Interviewer: The site on this CRM domain-containing protein, from an endosymbiont of Galathealinum brachiosum, mixes exposed hydrophobic side chains with charged and polar ones. A nanobody has to cover the former while leaving the latter with partners or water.

The target is: MPLSKPQMKHLVSLTHNLKAVIMIGQNGLTENILKELEIALDFHELVKIKIASGDKGTLNQIIEQLIHKTSAEKVKAIGKTLTLFRRNTQKPKIDLPKR

The starting nanobody, numbered sequentially, is: QVQLVETGGGLVQAGGSLRLSCVASGGTFIIYNMGWFRQAPGKERDFVAGIDLPKGSTYYQDSVKGRFTISRDNAKNTVYLQMNSLKPEDTAVYYCKALLADRSNPGASAAVWGRGTLVTVSS

Computed backbone of the complex, before any changes:
């Protein structure tokens, strides 16, 4: 089920104070980076990623791959920074406003 | 504030072994993932090995599988990297990284890096 407008607004407000915990360099998206990201998403639900790619086309491709492989929702993408959200239904972490 | 300190680096001949240690101290954060990265001269920092601390599962870069082993000692807040069958291409500064959760804001994530320890493998 997609995030409602109030839910998305709440998540966006939280991104201001996040620090990037996953870094993707010129080697691109690797299996080990994806494993690290999966662990972080399960633990935090809301994760900021820095993508130090060379050009806009490569950046967009990495963003699409990340969303597809994790099934996370895109919360914010500005410059080389991407924030993803994925609900952990077994151990919810972030209180979301009602729909 | 969590600090990570790496030790165990040094000069070793090819075929030799080293054991790196990473001790986490300070703060009231929960550390849920730790890993080792390395940076060779002129290269970007690259992943080596990691451990999901709640599950205990480990994962490795292909080039080190079978030669390197990551492990932990929860009683000492310490993660180790046993490096066997070392090659000159393993020469790098090795960094420890930890992923943290704040107890007061469990949805927030942070990462902390150590200062690194130099490993030089001579031929």
């Amino acid at each position: 089920m997609p995030l409602s407008k109030p839910q998305m607004k709440h998540l966006v407000s939280l991104t201001h104070n996040l620090k990037a915990v996953i870094m993707i360099g010129q080697n691109g998206l690797t299996e080990n980076i994806l494993k690290e990201l999966e662990i972080a998403l399960d633990f935090h639900e809301l994760v900021k990623i820095k993508i130090a790619s060379g050009d806009k086309g490569t950046l967009n491709q990495i963003i699409e791959q990340l969303i597809h492989k994790t099934s996370a929702e895109k919360v914010k993408a500005i410059g080389k920074t991407l924030t993803l959200f994925r609900r952990n239904t077994q151990k919810p972490k972030i209180d979301l406003p009602k729909r | 504030q969590v600090q990570l300190v790496e030790t165990g680096g040094g000069l070793v001949q090819a075929g030799g072994s080293l054991r790196l240690s990473c001790v986490a101290s300070g703060g009231t954060f929960i550390i849920y993932n730790m890993g080792w990265f390395r940076q060779a001269p002129g290269k970007e920092r690259d992943f080596v090995a990691g451990i999901d601390l709640p599950k205990g599962s480990t994962y490795y870069q292909d080039s080190v599988k079978g030669r390197f082993t990551i492990s932990r000692d929860n009683a000492k807040n310490t993660v180790y990297l046993q490096m066997n069958s070392l090659k000159p291409e393993d020469t790098a500064v090795y960094y420890c990284k930890a992923l943290l959760a704040d107890r007061s804001n469990p949805g927030a994530s942070a990462a902390v890096w150590g200062r690194g320890t130099l490993v030089t493998v001579s031929s």

How do they meet?

Designer: All structures and outcomes here are computed, with no experimental check. The binder's Y32 and Y59 lie along a target helix carrying I39, its K97 forms a salt bridge with target E36, and CDR3 runs past target V21 and H44.

Interviewer: What does N33S do in CDR1?

Designer: Predicted binding is improved. Asparagine rests against target I39, whereas serine only grazes it, so this spot may prefer a small residue. This design becomes the parent.

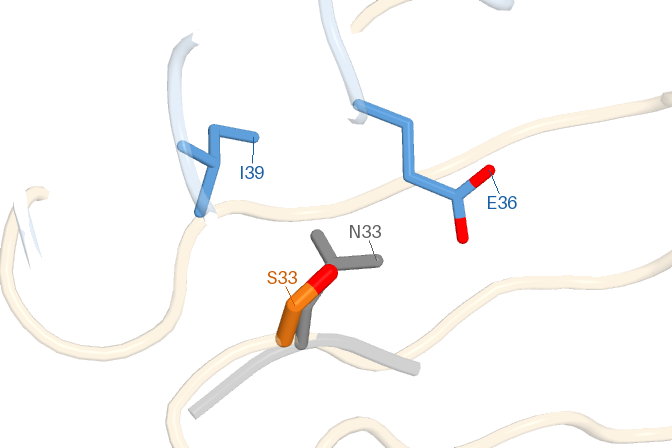
N33S near target E36 and I39, with the old side chain gray, the new one orange and target residues blue. Throughout, dashed lines are the polar contacts of just the one model drawn; a bond that most other predictions lack is treated as absent in the text.

Interviewer: And S109R in CDR3?

Designer: It scores far below the parent. Serine sits against target H44, but with arginine no reliable binding arrangement emerges. Perhaps the loop, in its present form, cannot accommodate the longer side chain.

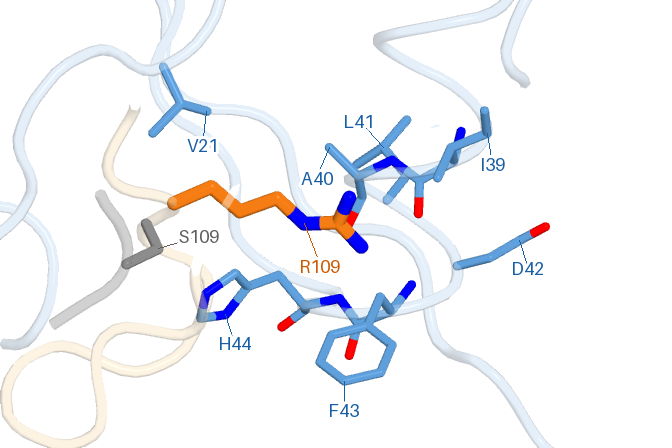
S109R laid onto the parent's pose, near target V21, F43 and H44.

Interviewer: How about Y59L/A101S/G107V/A110W?

Designer: That brings a large predicted loss. On the target, V107 reaches L14, L18 and I94, W110 meets K19, and S101 trades F43 for a hydrogen bond to H44. But L59 lacks tyrosine's contact with target N32, the binder's Y32 leaves I39, and its L100 loses a backbone hydrogen bond to H44. No single substitution can be blamed.

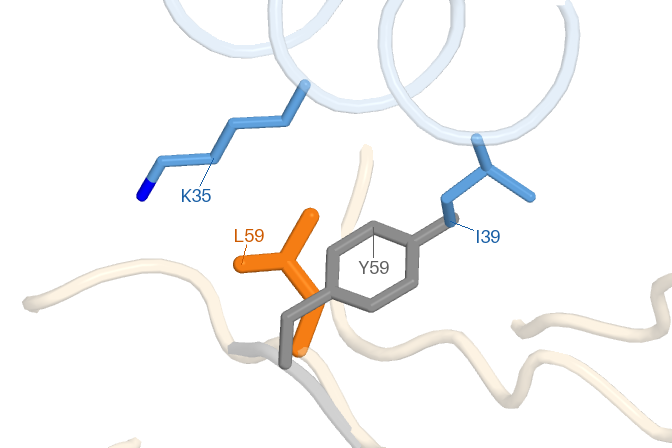
Y59L near target K35 and I39, with the old binder laid onto the new pose.

Interviewer: What happens with P106T?

Designer: Predicted binding is reduced. This CDR3 proline only brushes target H44, and threonine makes no lasting contact. Proline restricts the backbone, so its value may lie in shaping the loop.

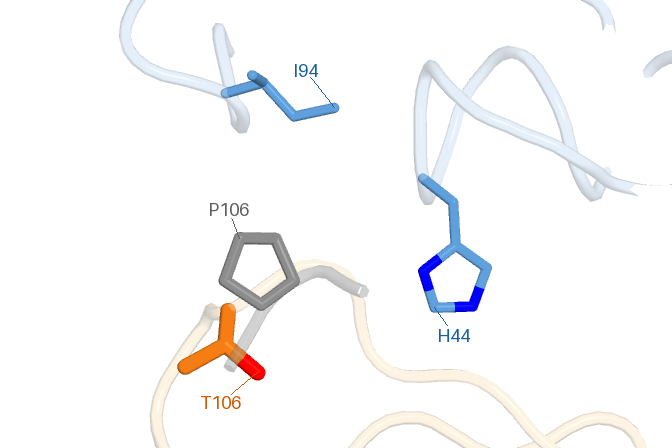
P106T near target H44 and I94.

Interviewer: And P106L?

Designer: It is computed to be strongly unfavorable. Leucine merely skims target L18 and H44. The contacts explain little, but both replacements fit a structural role for proline, which stays.

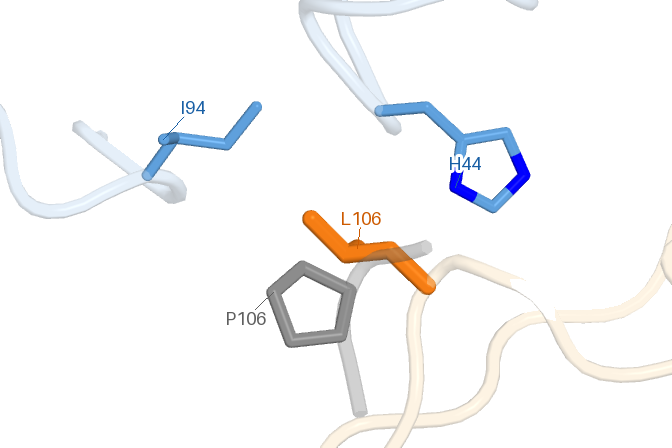
P106L near target H44 and I94.

Interviewer: What about L100A/A101Q/G107L/S109P?

Designer: This scores above the parent and replaces it. A100 gives up the backbone hydrogen bond to target H44, but Q101 bonds to that histidine while keeping contact with F43. L107 reaches target L14 and I94, and P109 touches L18 as well as H44. Covering more hydrophobic surface plausibly helps, though the credit belongs to the set.

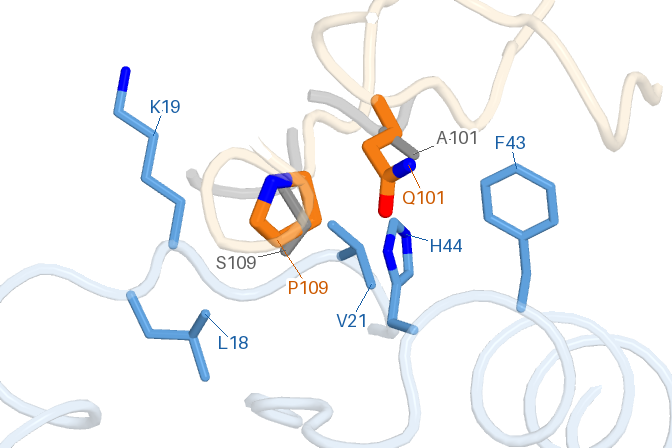
S109P and A101Q near target L18, V21, F43 and H44.

Interviewer: How does L99F/A100K/P109T/A110M fare?

Designer: Predicted binding is sharply reduced, with no dependable pose. In the parent, L99 contacts target V21 and E36, and P109 contacts L18 and H44. Added bulk or a looser loop could be responsible.

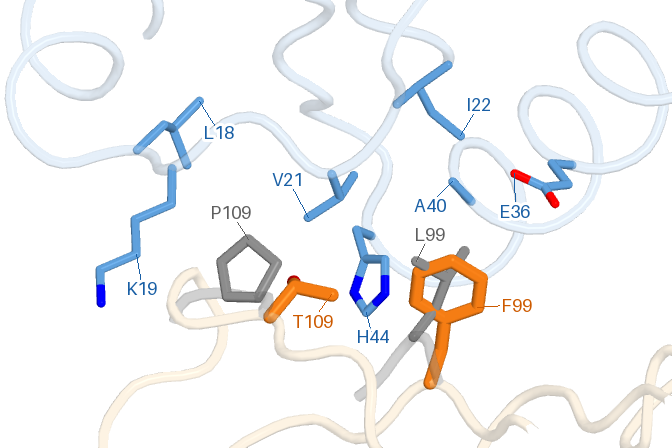
P109T and L99F near target L18, V21, E36 and H44.

Interviewer: And I30T/Y32W/L99N/L107I?

Designer: It scores far below the parent, and its placement is uncertain. All four positions touch the target in the parent, notably Y32, which lies against I39, A40 and F43 and hydrogen-bonds to H44. Tryptophan may fit there poorly, but its effect is not isolated.

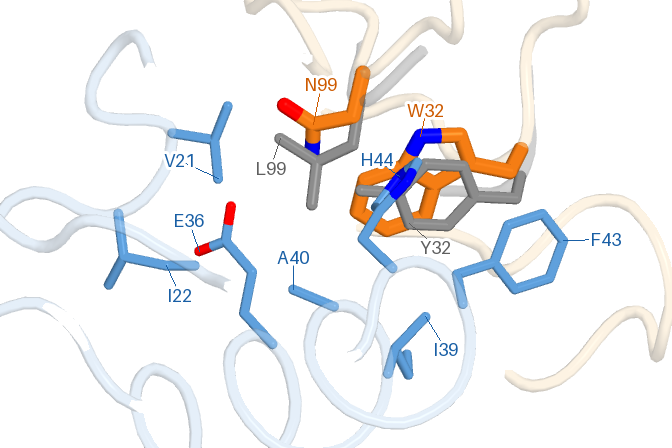
Y32W and L99N near target E36, I39, F43 and H44.

Interviewer: What does L99Y do alone?

Designer: It gives a predicted loss. Tyrosine adds a hydrogen bond to target E36 but loses leucine's contact with V21. A compact aliphatic side chain seems to suit this space better.

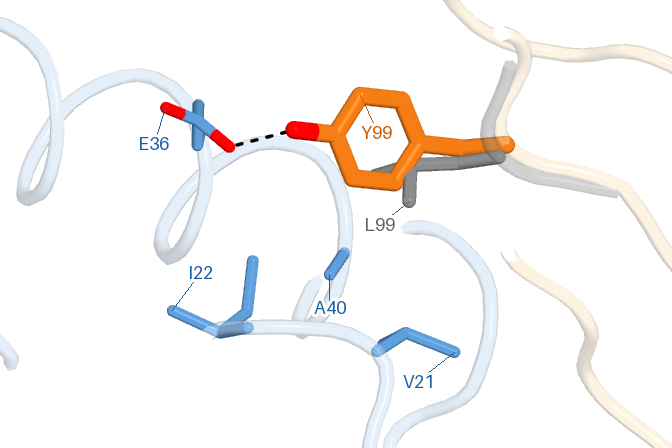
L99Y near target V21 and E36.

Interviewer: How about Y59S/P109T/A110V/A111M?

Designer: That is computed to be very unfavorable, leaving no trustworthy pose. It removes the tyrosine ring from the target helix and enlarges two alanines beside target V21. Either could hurt, as could replacing the proline.

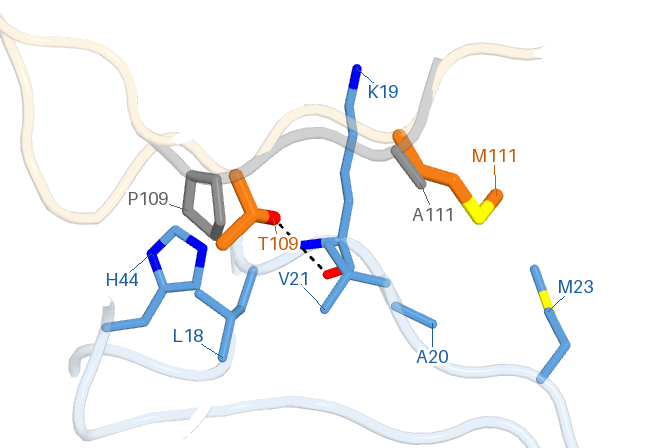
P109T and A111M near target L18, V21 and H44.

Interviewer: And D52P/K97W/L99F/A110M?

Designer: The predicted loss is large, and the binder finds no clear position. Tryptophan cannot reproduce K97's salt bridge to target E36, and proline could distort CDR2 beside target I39, but these remain guesses.

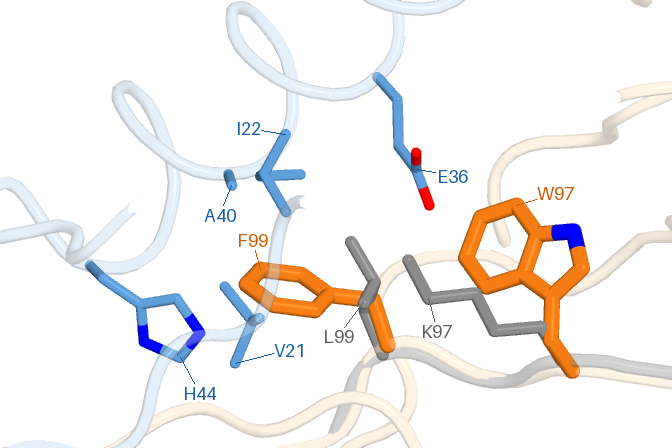
L99F and K97W laid onto the parent's pose, near target V21 and E36.

Interviewer: What about D52N?

Designer: Predicted binding is essentially unchanged. Both side chains rest against target I39, suggesting the charge matters little. The binder's P109 gains contact with target V21, while its Y60 loses a backbone hydrogen bond to target N32. The parent keeps aspartate.

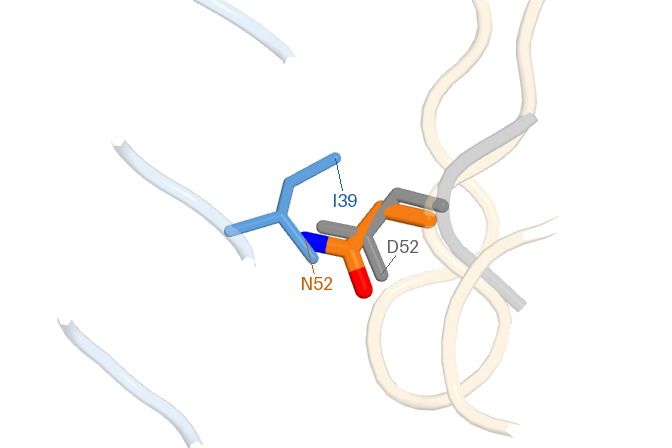
D52N near target I39.

Interviewer: How does S33Y/D52V/Q101L/A111Y do?

Designer: It scores far below the parent, without a credible pose. Tyrosines replace small residues beside target I39 and V21, and leucine cannot make Q101's hydrogen bond to target H44. Crowding is plausible, though the causes cannot be separated.

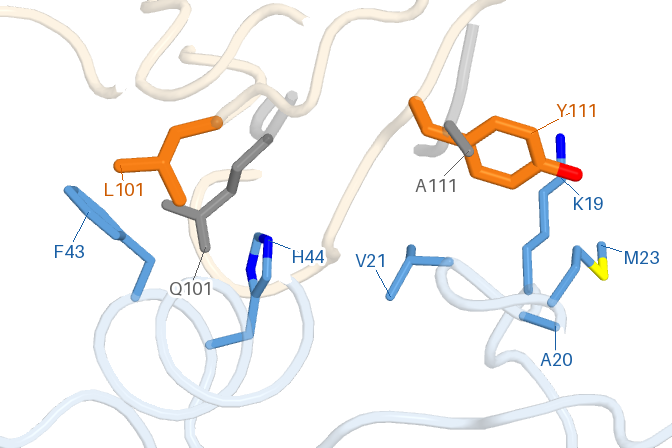
A111Y and Q101L near target V21, F43 and H44.

Interviewer: And Y59N in CDR2?

Designer: Predicted binding is greatly reduced. Tyrosine spans target N32, K35 and I39. Asparagine hydrogen-bonds to N32 and still touches K35, but no longer reaches I39. The broad ring seems to matter, which also fits the designs containing leucine or serine here.

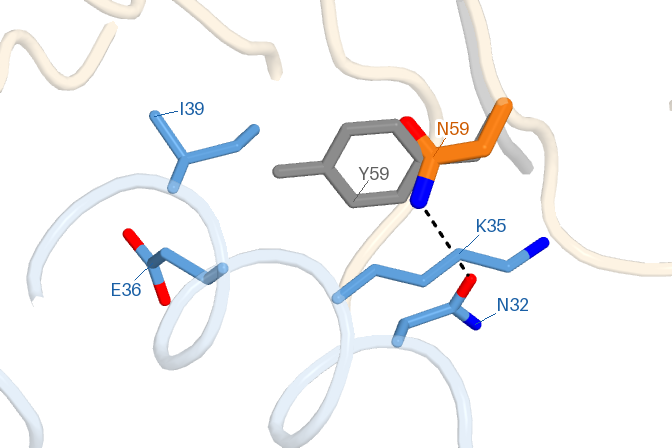
Y59N near target N32, K35 and I39.

Interviewer: What does S33I do?

Designer: It causes a large predicted loss. Isoleucine presses against target E36 and I39, where serine hardly makes contact. Meanwhile the binder's Y32 loses I39, and its Y59 and Y60 lose target N32. Bulk here appears to dislodge more useful neighbors.

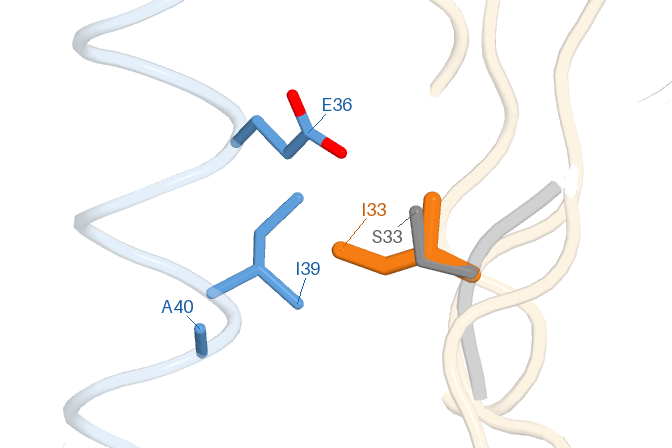
S33I near target E36, I39 and A40.

Interviewer: And P109R?

Designer: It is computed to be strongly favorable and becomes the parent. Arginine keeps proline's contacts with target L18 and H44, adds V21, and hydrogen-bonds to H44 and the backbone of L46. The binder's K55 also gains a salt bridge with target D42, though I30, Y60 and L107 each lose a contact.

Arginine here scored far below its parent before L100A/A101Q/G107L were present. Those substitutions, singly or together, presumably let the loop position it properly.

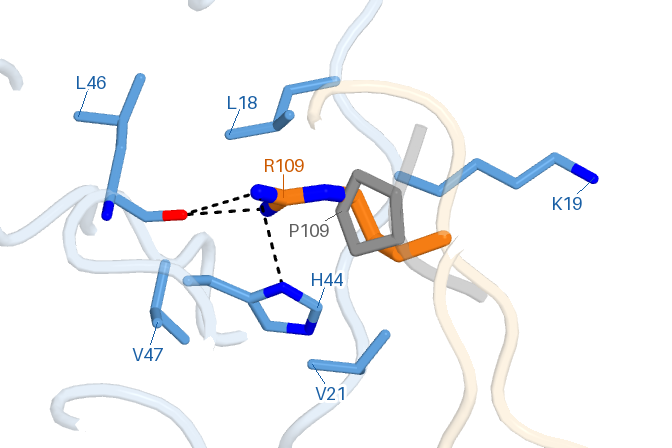
P109R near target L18, V21, H44 and L46.

Interviewer: What about R109E?

Designer: Predicted binding is reduced. Glutamate still touches target V21 and hydrogen-bonds to H44, but misses L18 and L46. The binder's Y32 and Q101 also lose their hydrogen bonds to H44, despite some new contacts elsewhere. Glutamate is shorter and cannot donate a hydrogen bond to a backbone carbonyl, which may explain the difference.

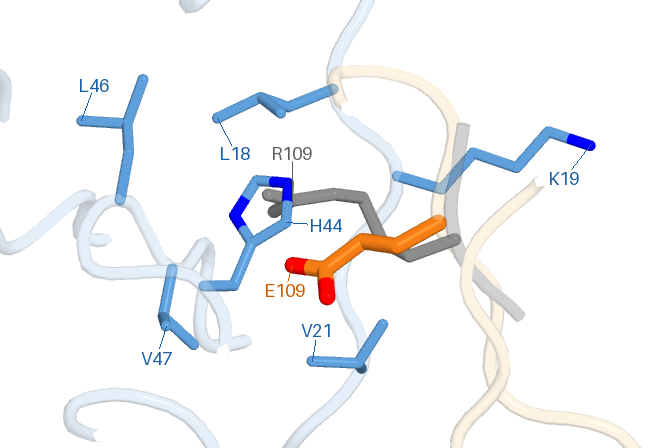
R109E near target L18, V21, H44 and L46.

Interviewer: And D52N on this parent?

Designer: It scores about level with the parent. Asparagine again preserves the contact with target I39, and aspartate stays.

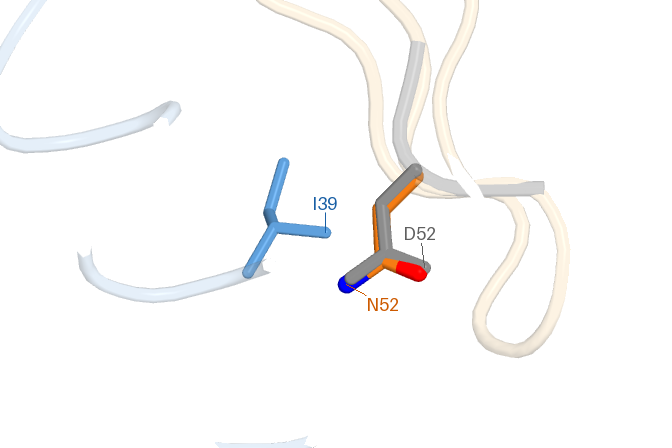
D52N beside target I39.

Interviewer: Which design is best overall?

Designer: The one carrying N33S/L100A/A101Q/G107L/S109R, which scores far above the start and has a confidently predicted interface.

Its sequence is: QVQLVETGGGLVQAGGSLRLSCVASGGTFIIYSMGWFRQAPGKERDFVAGIDLPKGSTYYQDSVKGRFTISRDNAKNTVYLQMNSLKPEDTAVYYCKALAQDRSNPLARAAVWGRGTLVTVSS

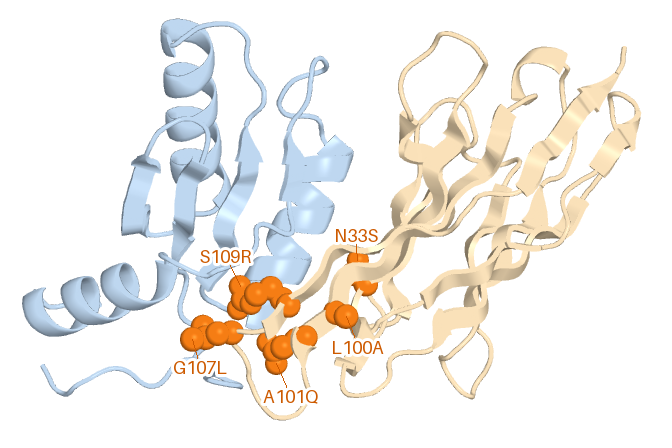
The final complex, with the target pale blue, the binder pale orange and side chains that differ from the start as orange spheres.

Interviewer: So what does this target want from a binder?

Designer: The predictions favor tyrosines at binder positions 32 and 59 covering the helix around target I39, with a small residue at 33 and either aspartate or asparagine at 52. Target H44 takes hydrogen bonds from Y32, Q101 and R109. That arginine also reaches the target backbone at L46, but is favored only with the altered CDR3 around it.

Binder L107 covers target L14 and L18, and A111 sits against V21. Lysines at 55 and 97 pair with target D42 and E36, although neither is tested alone. The predictions argue against bulk at 33, tyrosine in place of L99, glutamate at 109, and replacing Y59 or P106. An added hydrogen bond is a poor trade here when it costs hydrophobic contact.